# Minibinder mutants against acyl carrier protein

Target, acyl carrier protein: MTEQETIYQEVCELLATLFELDPQEITPEARLYEDLDLDSIDAVDMIVHLQKKTGTKIKPETFKSVRTVQDVVDAVAQLLRDE

Starting binder: SNREEYYRAIREIMLKLKEAKRNGESEEVIESLILELAIILAAGPNGHFDVEYAAKYVSPEEVSKIARIIKDNLDFFIDIIDQ

Here is the predicted structure of the unmutated complex.
Amino acid sequence: MTEQETIYQEVCELLATLFELDPQEITPEARLYEDLDLDSIDAVDMIVHLQKKTGTKIKPETFKSVRTVQDVVDAVAQLLRDE
Amino acid sequence: SNREEYYRAIREIMLKLKEAKRNGESEEVIESLILELAIILAAGPNGHFDVEYAAKYVSPEEVSKIARIIKDNLDFFIDIIDQ
């Protein structure tokens, strides 16, 4: 699997587990707030667990404009490259 | 439900952190609140939402990792909640 595909699968697993989402709802285009019905507390929870899993530091600019599942994947991929 | 109580516990601690930072509370007060939040996040939504009970069942290493993430990015996390 590519780096992107691996990260995508891990993000999907995290979202489904943390928020008890139907895996079929989780698509690259799914919007976190509008489509998956998450809120700001869910975002905190997600970001903390992503950083714990990846070992990377959060950078505010990386997560500032995250709206979709693909945006999360892209942000994680960028954090891993900036190590 | 457990999930609702989990979110309430996180929100309450995050609001206390915001107030403590705004009021210029000591580093010790802020770090204590960060530790409480880290314990709840480490326990997760199916764990214990009472800090005292959760602390008995969570890995000290995991709590320490989460606490560092929160401390290093505290302003960012407060900003997210203010949405």

All structures and binding outcomes here are computed predictions, not measurements.

## 1. I66L

I66L, in binder helix 4, is predicted to impair binding. Ile66 rests against target Val48 and Lys52, whereas the mutant cannot be placed reliably. Leucine is the same size, so shape may matter. The starting design remains the running best.

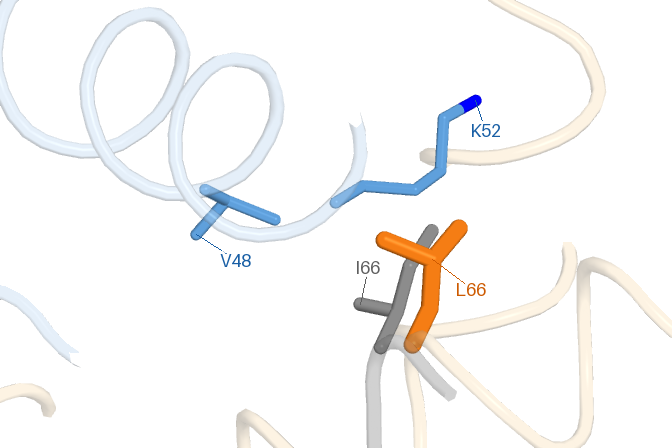
I66L beside target Val48 and Lys52, with the old side chain gray, the new one orange and target residues blue. Each close-up shows one of several predicted models, with close polar atoms joined by dashes; the discussion ignores those that don't recur across predictions.

## 2. E62M, I66F, F77L

With E62M, I66F and F77L in helix 4, the modelled interface improves. Binder Met62 touches target Lys52 but loses glutamate's salt bridge. The larger Phe66 adds target His49, while Leu77 keeps target Val44 and Val48 but releases Ile47 and Ile58. Binder Tyr7 also shifts its hydrogen bonding from target Asp42 to Asp45 and the Leu18 backbone. No mutation can be credited alone, and all three carry forward.

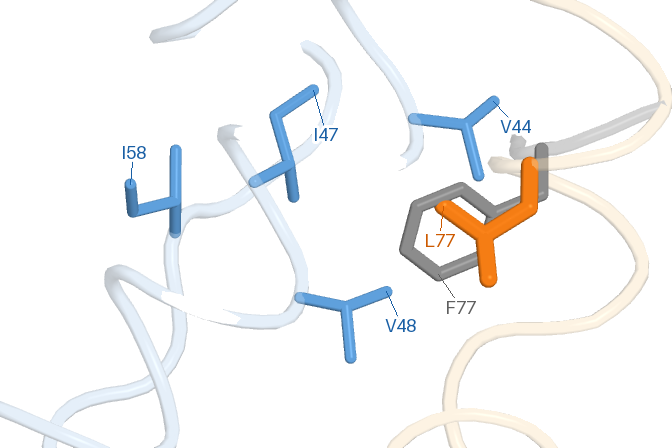
F77L with target Val44, Ile47, Val48 and Ile58.

## 3. I69S

I69S is computed to be unfavorable and is dropped. In the running best, Ile69 on helix 4 lies across target Val48, Gln51 and Lys52. The mutant has no dependable pose, but small, polar serine probably covers this surface poorly.

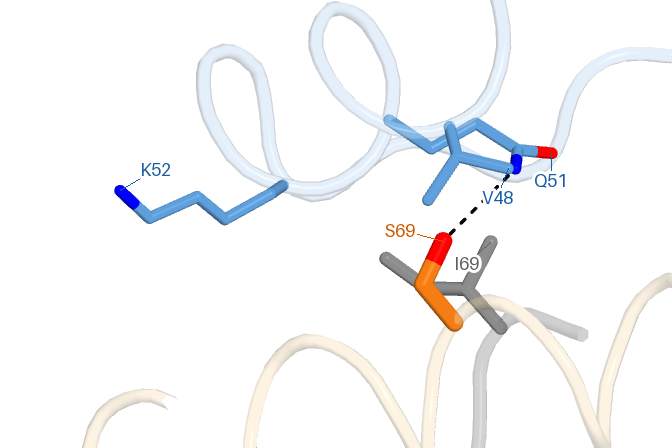
I69S near target Val48, Gln51 and Lys52.

## 4. R3Q, Y6F, R11N

The helix 1 mutations R3Q, Y6F and R11N are expected to reduce affinity sharply. Beforehand, Arg3 hydrogen-bonds to the target's Leu18 backbone, Tyr6 to target Asp45, and Arg11 touches target Ile41. The mutant's placement is uncertain, but losing a hydroxyl and two positive charges is plausibly costly against an acidic surface. None is kept.

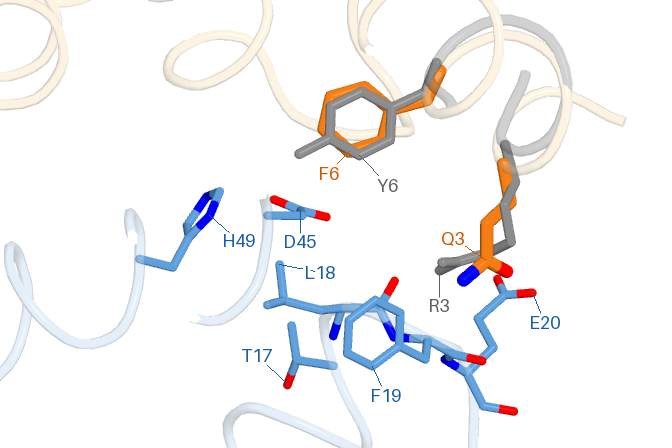
R3Q and Y6F overlaid on the earlier pose, near target Leu18, Glu20 and Asp45.

## 5. N46I, I69Q

Together, N46I and I69Q are predicted to destabilize the complex greatly, leaving no trustworthy pose. The binder's loop residue Asn46 has no consistent target contact. Glutamine, like serine, puts a polar group where binder Ile69 meets target Val48, although the loop mutation may also contribute. The running best stands.

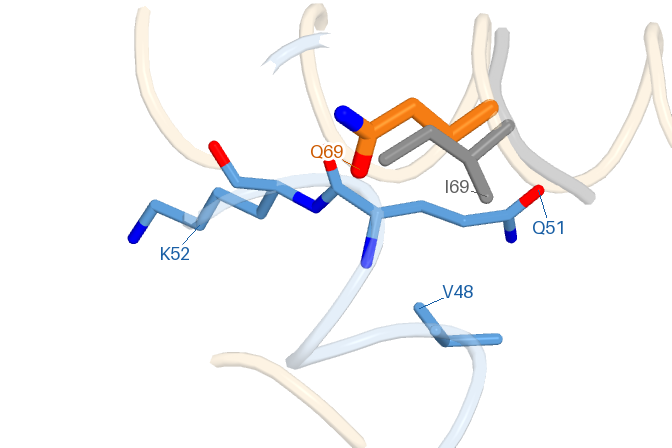
I69Q beside target Val48, Gln51 and Lys52.

## 6. I10V, R11P, I80V

The modelled interface deteriorates severely with I10V, R11P and I80V, which are discarded. Binder Ile10 and Arg11 originally touch target Ile41, and binder Ile80 meets target Ser40, Val44 and Phe63. The valines reach less far and proline may disrupt helix 1, but no reliable structure distinguishes these explanations.

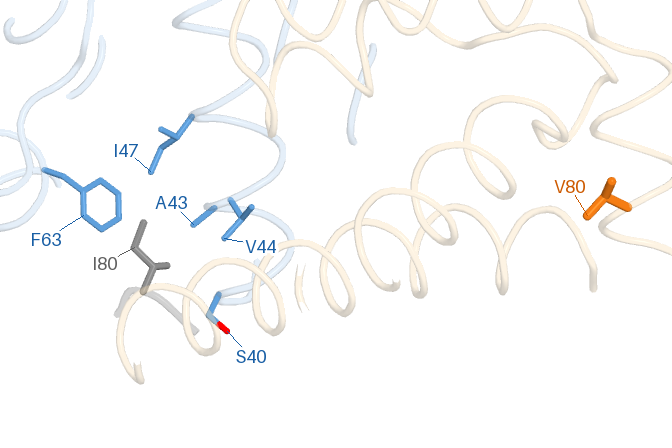
I80V superimposed on the earlier pose, with target Ser40, Val44 and Phe63.

## 7. I10K, I81F

I10K and I81F are expected to enhance affinity greatly. On helix 1, Lys10 retains contact with target Ile41 and forms salt bridges to Asp42 and Asp45. Its hydrocarbon stem and charged tip appear to suit this mixed patch. On helix 4, Phe81 touches target Ser40 and Ile41 and hydrogen-bonds through its backbone to Ser40. Binder Tyr7 moves to target Asp39, and binder Met14 gains target Ile41. Both mutations enter the running best, their separate shares unknown.

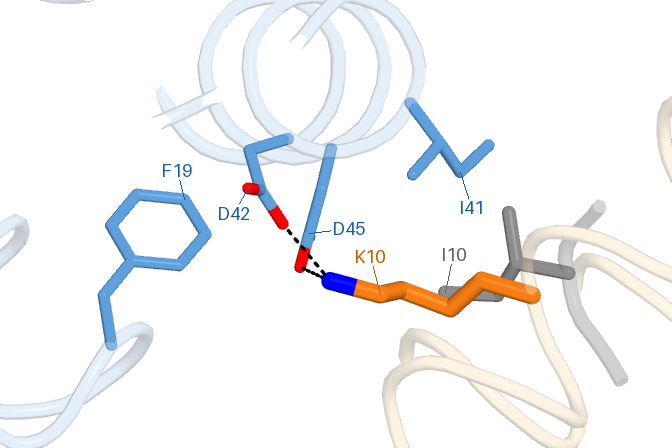
I10K among target Phe19, Ile41, Asp42 and Asp45.

## 8. K10S, F66D, N73A

Combining K10S, F66D and N73A is computed to be highly unfavorable. It removes binder Lys10's salt bridges, Phe66's aromatic cover over target Val48, and Asn73's hydrogen bond to target Gln51. Any of these losses could matter, and no convincing pose emerges. All three mutations are dropped.

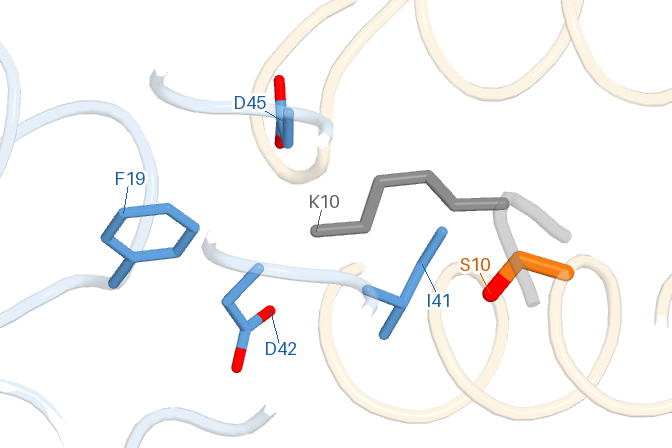
K10S mapped onto the earlier pose, near target Ile41, Asp42 and Asp45.

## 9. K10H

K10H alone is predicted to impair binding severely. Its contacts are uncertain, but histidine is shorter and mostly neutral, so it probably cannot replace the salt bridges to target Asp42 and Asp45. The binder keeps Lys10.

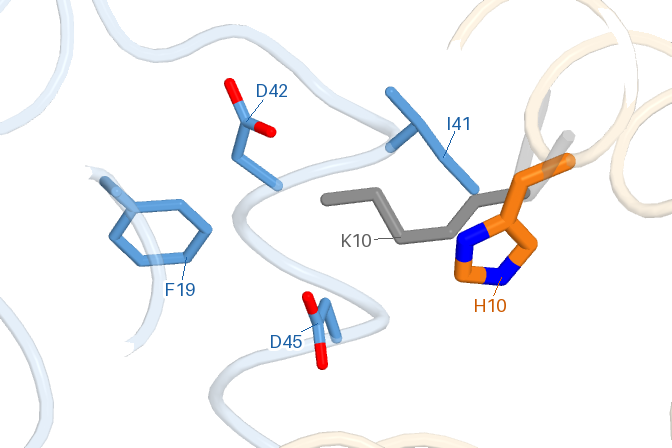
K10H overlaid on the earlier pose, beside target Asp42 and Asp45.

## 10. Y6L, L41Y, I80A

With Y6L, L41Y and I80A, the modelled interface deteriorates. Binder Leu6 loses tyrosine's hydrogen bond to target Asp45, although Tyr41 on binder helix 2 supplies one. Ala80 only grazes the target where isoleucine sat against its Ala43, Val44 and Ile47. Binder Lys10 also loses its bridge to target Asp42. The losses apparently outweigh the new bond, and the running best holds.

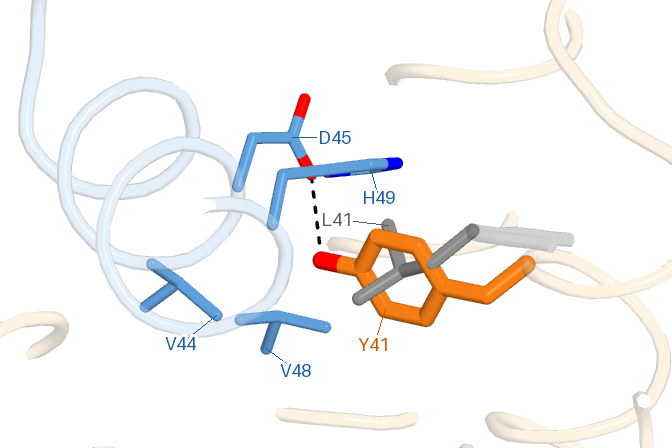
L41Y with target Val44, Asp45, Val48 and His49.

## 11. M14L

M14L leaves predicted binding essentially unchanged. Leucine at this helix 1 position touches target Val44 as well as Ile41, but the extra contact brings no evident benefit. The binder retains Met14.

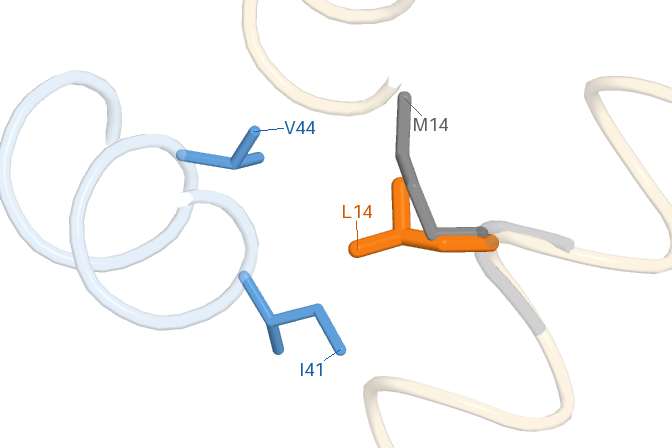
M14L beside target Ile41 and Val44.

## 12. L77V

L77V is predicted to destabilize the complex substantially. Binder Leu77 spans target Val44, Ile47 and Val48, while valine reaches only Val44. Binder Ile80 loses target Ile47 too. Valine seems too short for this hydrophobic patch, so leucine stays.

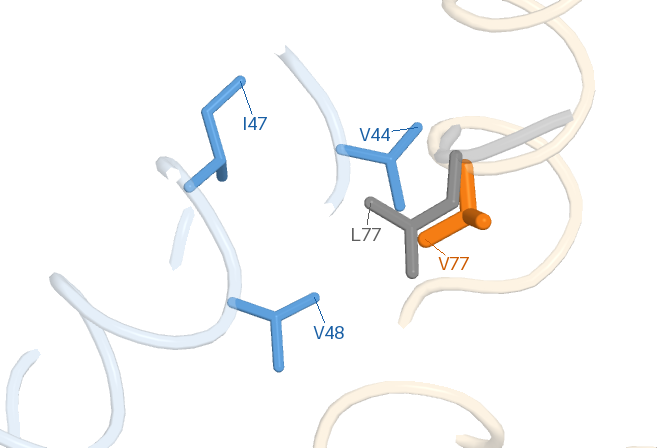
L77V with target Val44, Ile47 and Val48.

## 13. R11Y, L77K, F81V

A large reduction in affinity is expected from R11Y, L77K and F81V. Lysine brings charge to the binder position facing target Val44, Ile47 and Val48, while the other mutations replace side chains touching target Ile41. Burying that charge is a plausible penalty, though the complex cannot be modelled confidently. None carries forward.

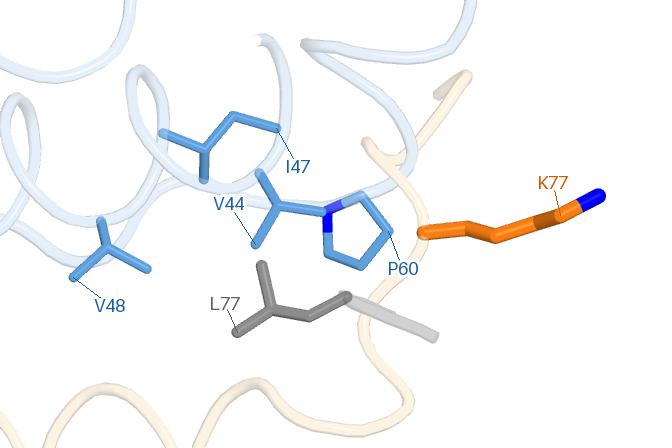
L77K placed on the earlier pose, near target Val44, Ile47, Val48 and Pro60.

## 14. M62E

M62E is predicted to improve binding and joins the running best. Binder Met62 has no persistent target contact at this stage, whereas glutamate restores the salt bridge to target Lys52. Binder Arg3 also gains a hydrogen bond to the target's Asp37 backbone. Mutant 2 may therefore have benefited despite E62M.

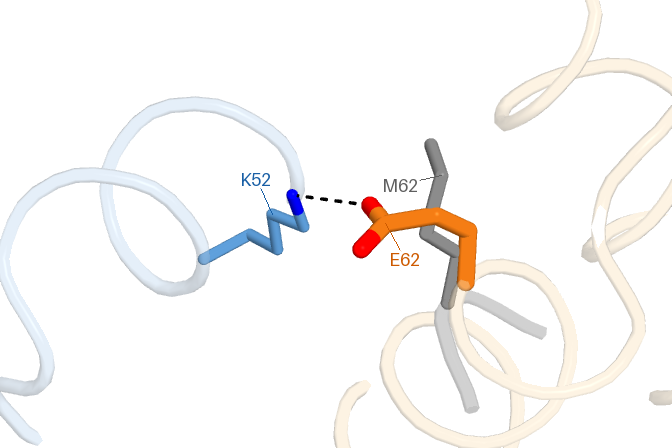
M62E beside target Lys52.

## 15. K10L, L41M, F66I

K10L, L41M and F66I are computed to be strongly unfavorable. Binder Leu10 still touches target Ile41 and Asp45 but cannot form salt bridges. Binder Met41 keeps only target Val48, and binder Ile66 only target Lys52. Lost charge pairing and thinner packing may both contribute. The running best is unchanged.

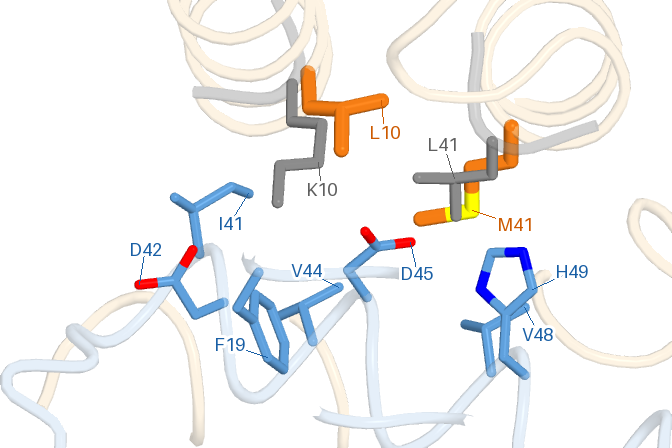
K10L and L41M with target Ile41, Asp42, Asp45, Val48 and His49.

## 16. N2H, Y7N, N73M

The modelled interface deteriorates sharply with N2H, Y7N and N73M. Binder position 2 only brushes target Glu20 either way. Asn7 hydrogen-bonds to target Asp42 instead of Asp39, Met73 meets target Gln51 and Lys57, and binder Arg11 gains a salt bridge to target Asp39. However, binder Arg3 loses packing with target Glu20 and its bond to Asp37, and binder Tyr6 loses packing with target Asp45. Helix 1 may sit less well, though the contacts do not clearly explain so large a decline. The mutant is dropped.

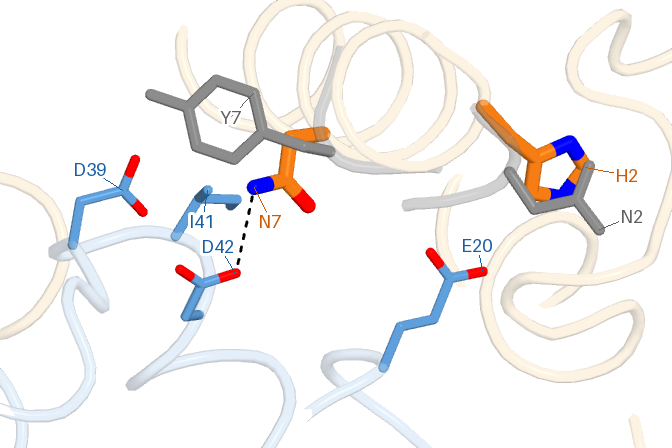
Y7N and N2H with target Glu20, Asp39, Ile41 and Asp42.

## The overall best and what the target wants

Mutant 14 is the overall best. It differs from the start by I10K, I66F, F77L and I81F, has a confidently modelled interface and is predicted to bind far better.

Final binder: SNREEYYRAKREIMLKLKEAKRNGESEEVIESLILELAIILAAGPNGHFDVEYAAKYVSPEEVSKFARIIKDNLDFLIDIFDQ

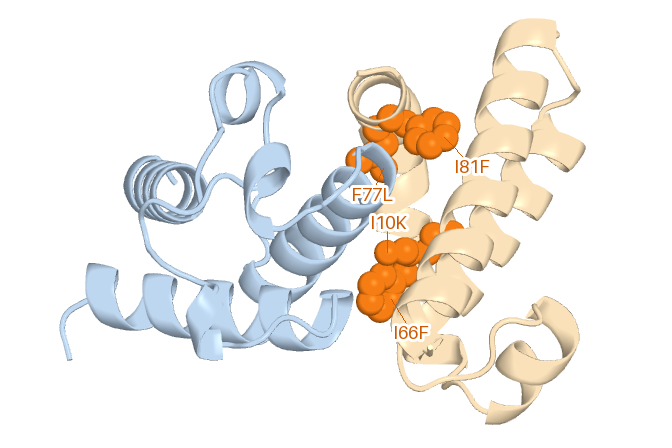
The final complex, with the target pale blue, the binder pale orange and side chains that differ from the start as orange spheres.

On binder helix 1, the predictions favor positive charge and hydrogen-bond donors facing the target's acidic patch. Lys10 pairs with target Asp42 and Asp45 and has the clearest support. Binder Arg3, Tyr6 and Tyr7 add hydrogen bonds, but are tested only in combinations. Position 14 accepts methionine or leucine.

Along the target's hydrophobic stretch of Ile41, Val44, Ile47 and Val48, the predictions favor sizeable nonpolar binder residues. Single mutations support Ile69 and Leu77, while the evidence for Leu41, Phe66, Ile80 and Phe81 comes from combined mutants. Binder Phe76, never varied, covers target Ile47, Pro60 and Phe63. At binder position 62, glutamate is favored opposite target Lys52.

The predictions argue against removing the charge at binder position 10, making position 69 polar or shortening Leu77. More tentatively, they also disfavor charges at positions 66 and 77 and proline within helix 1.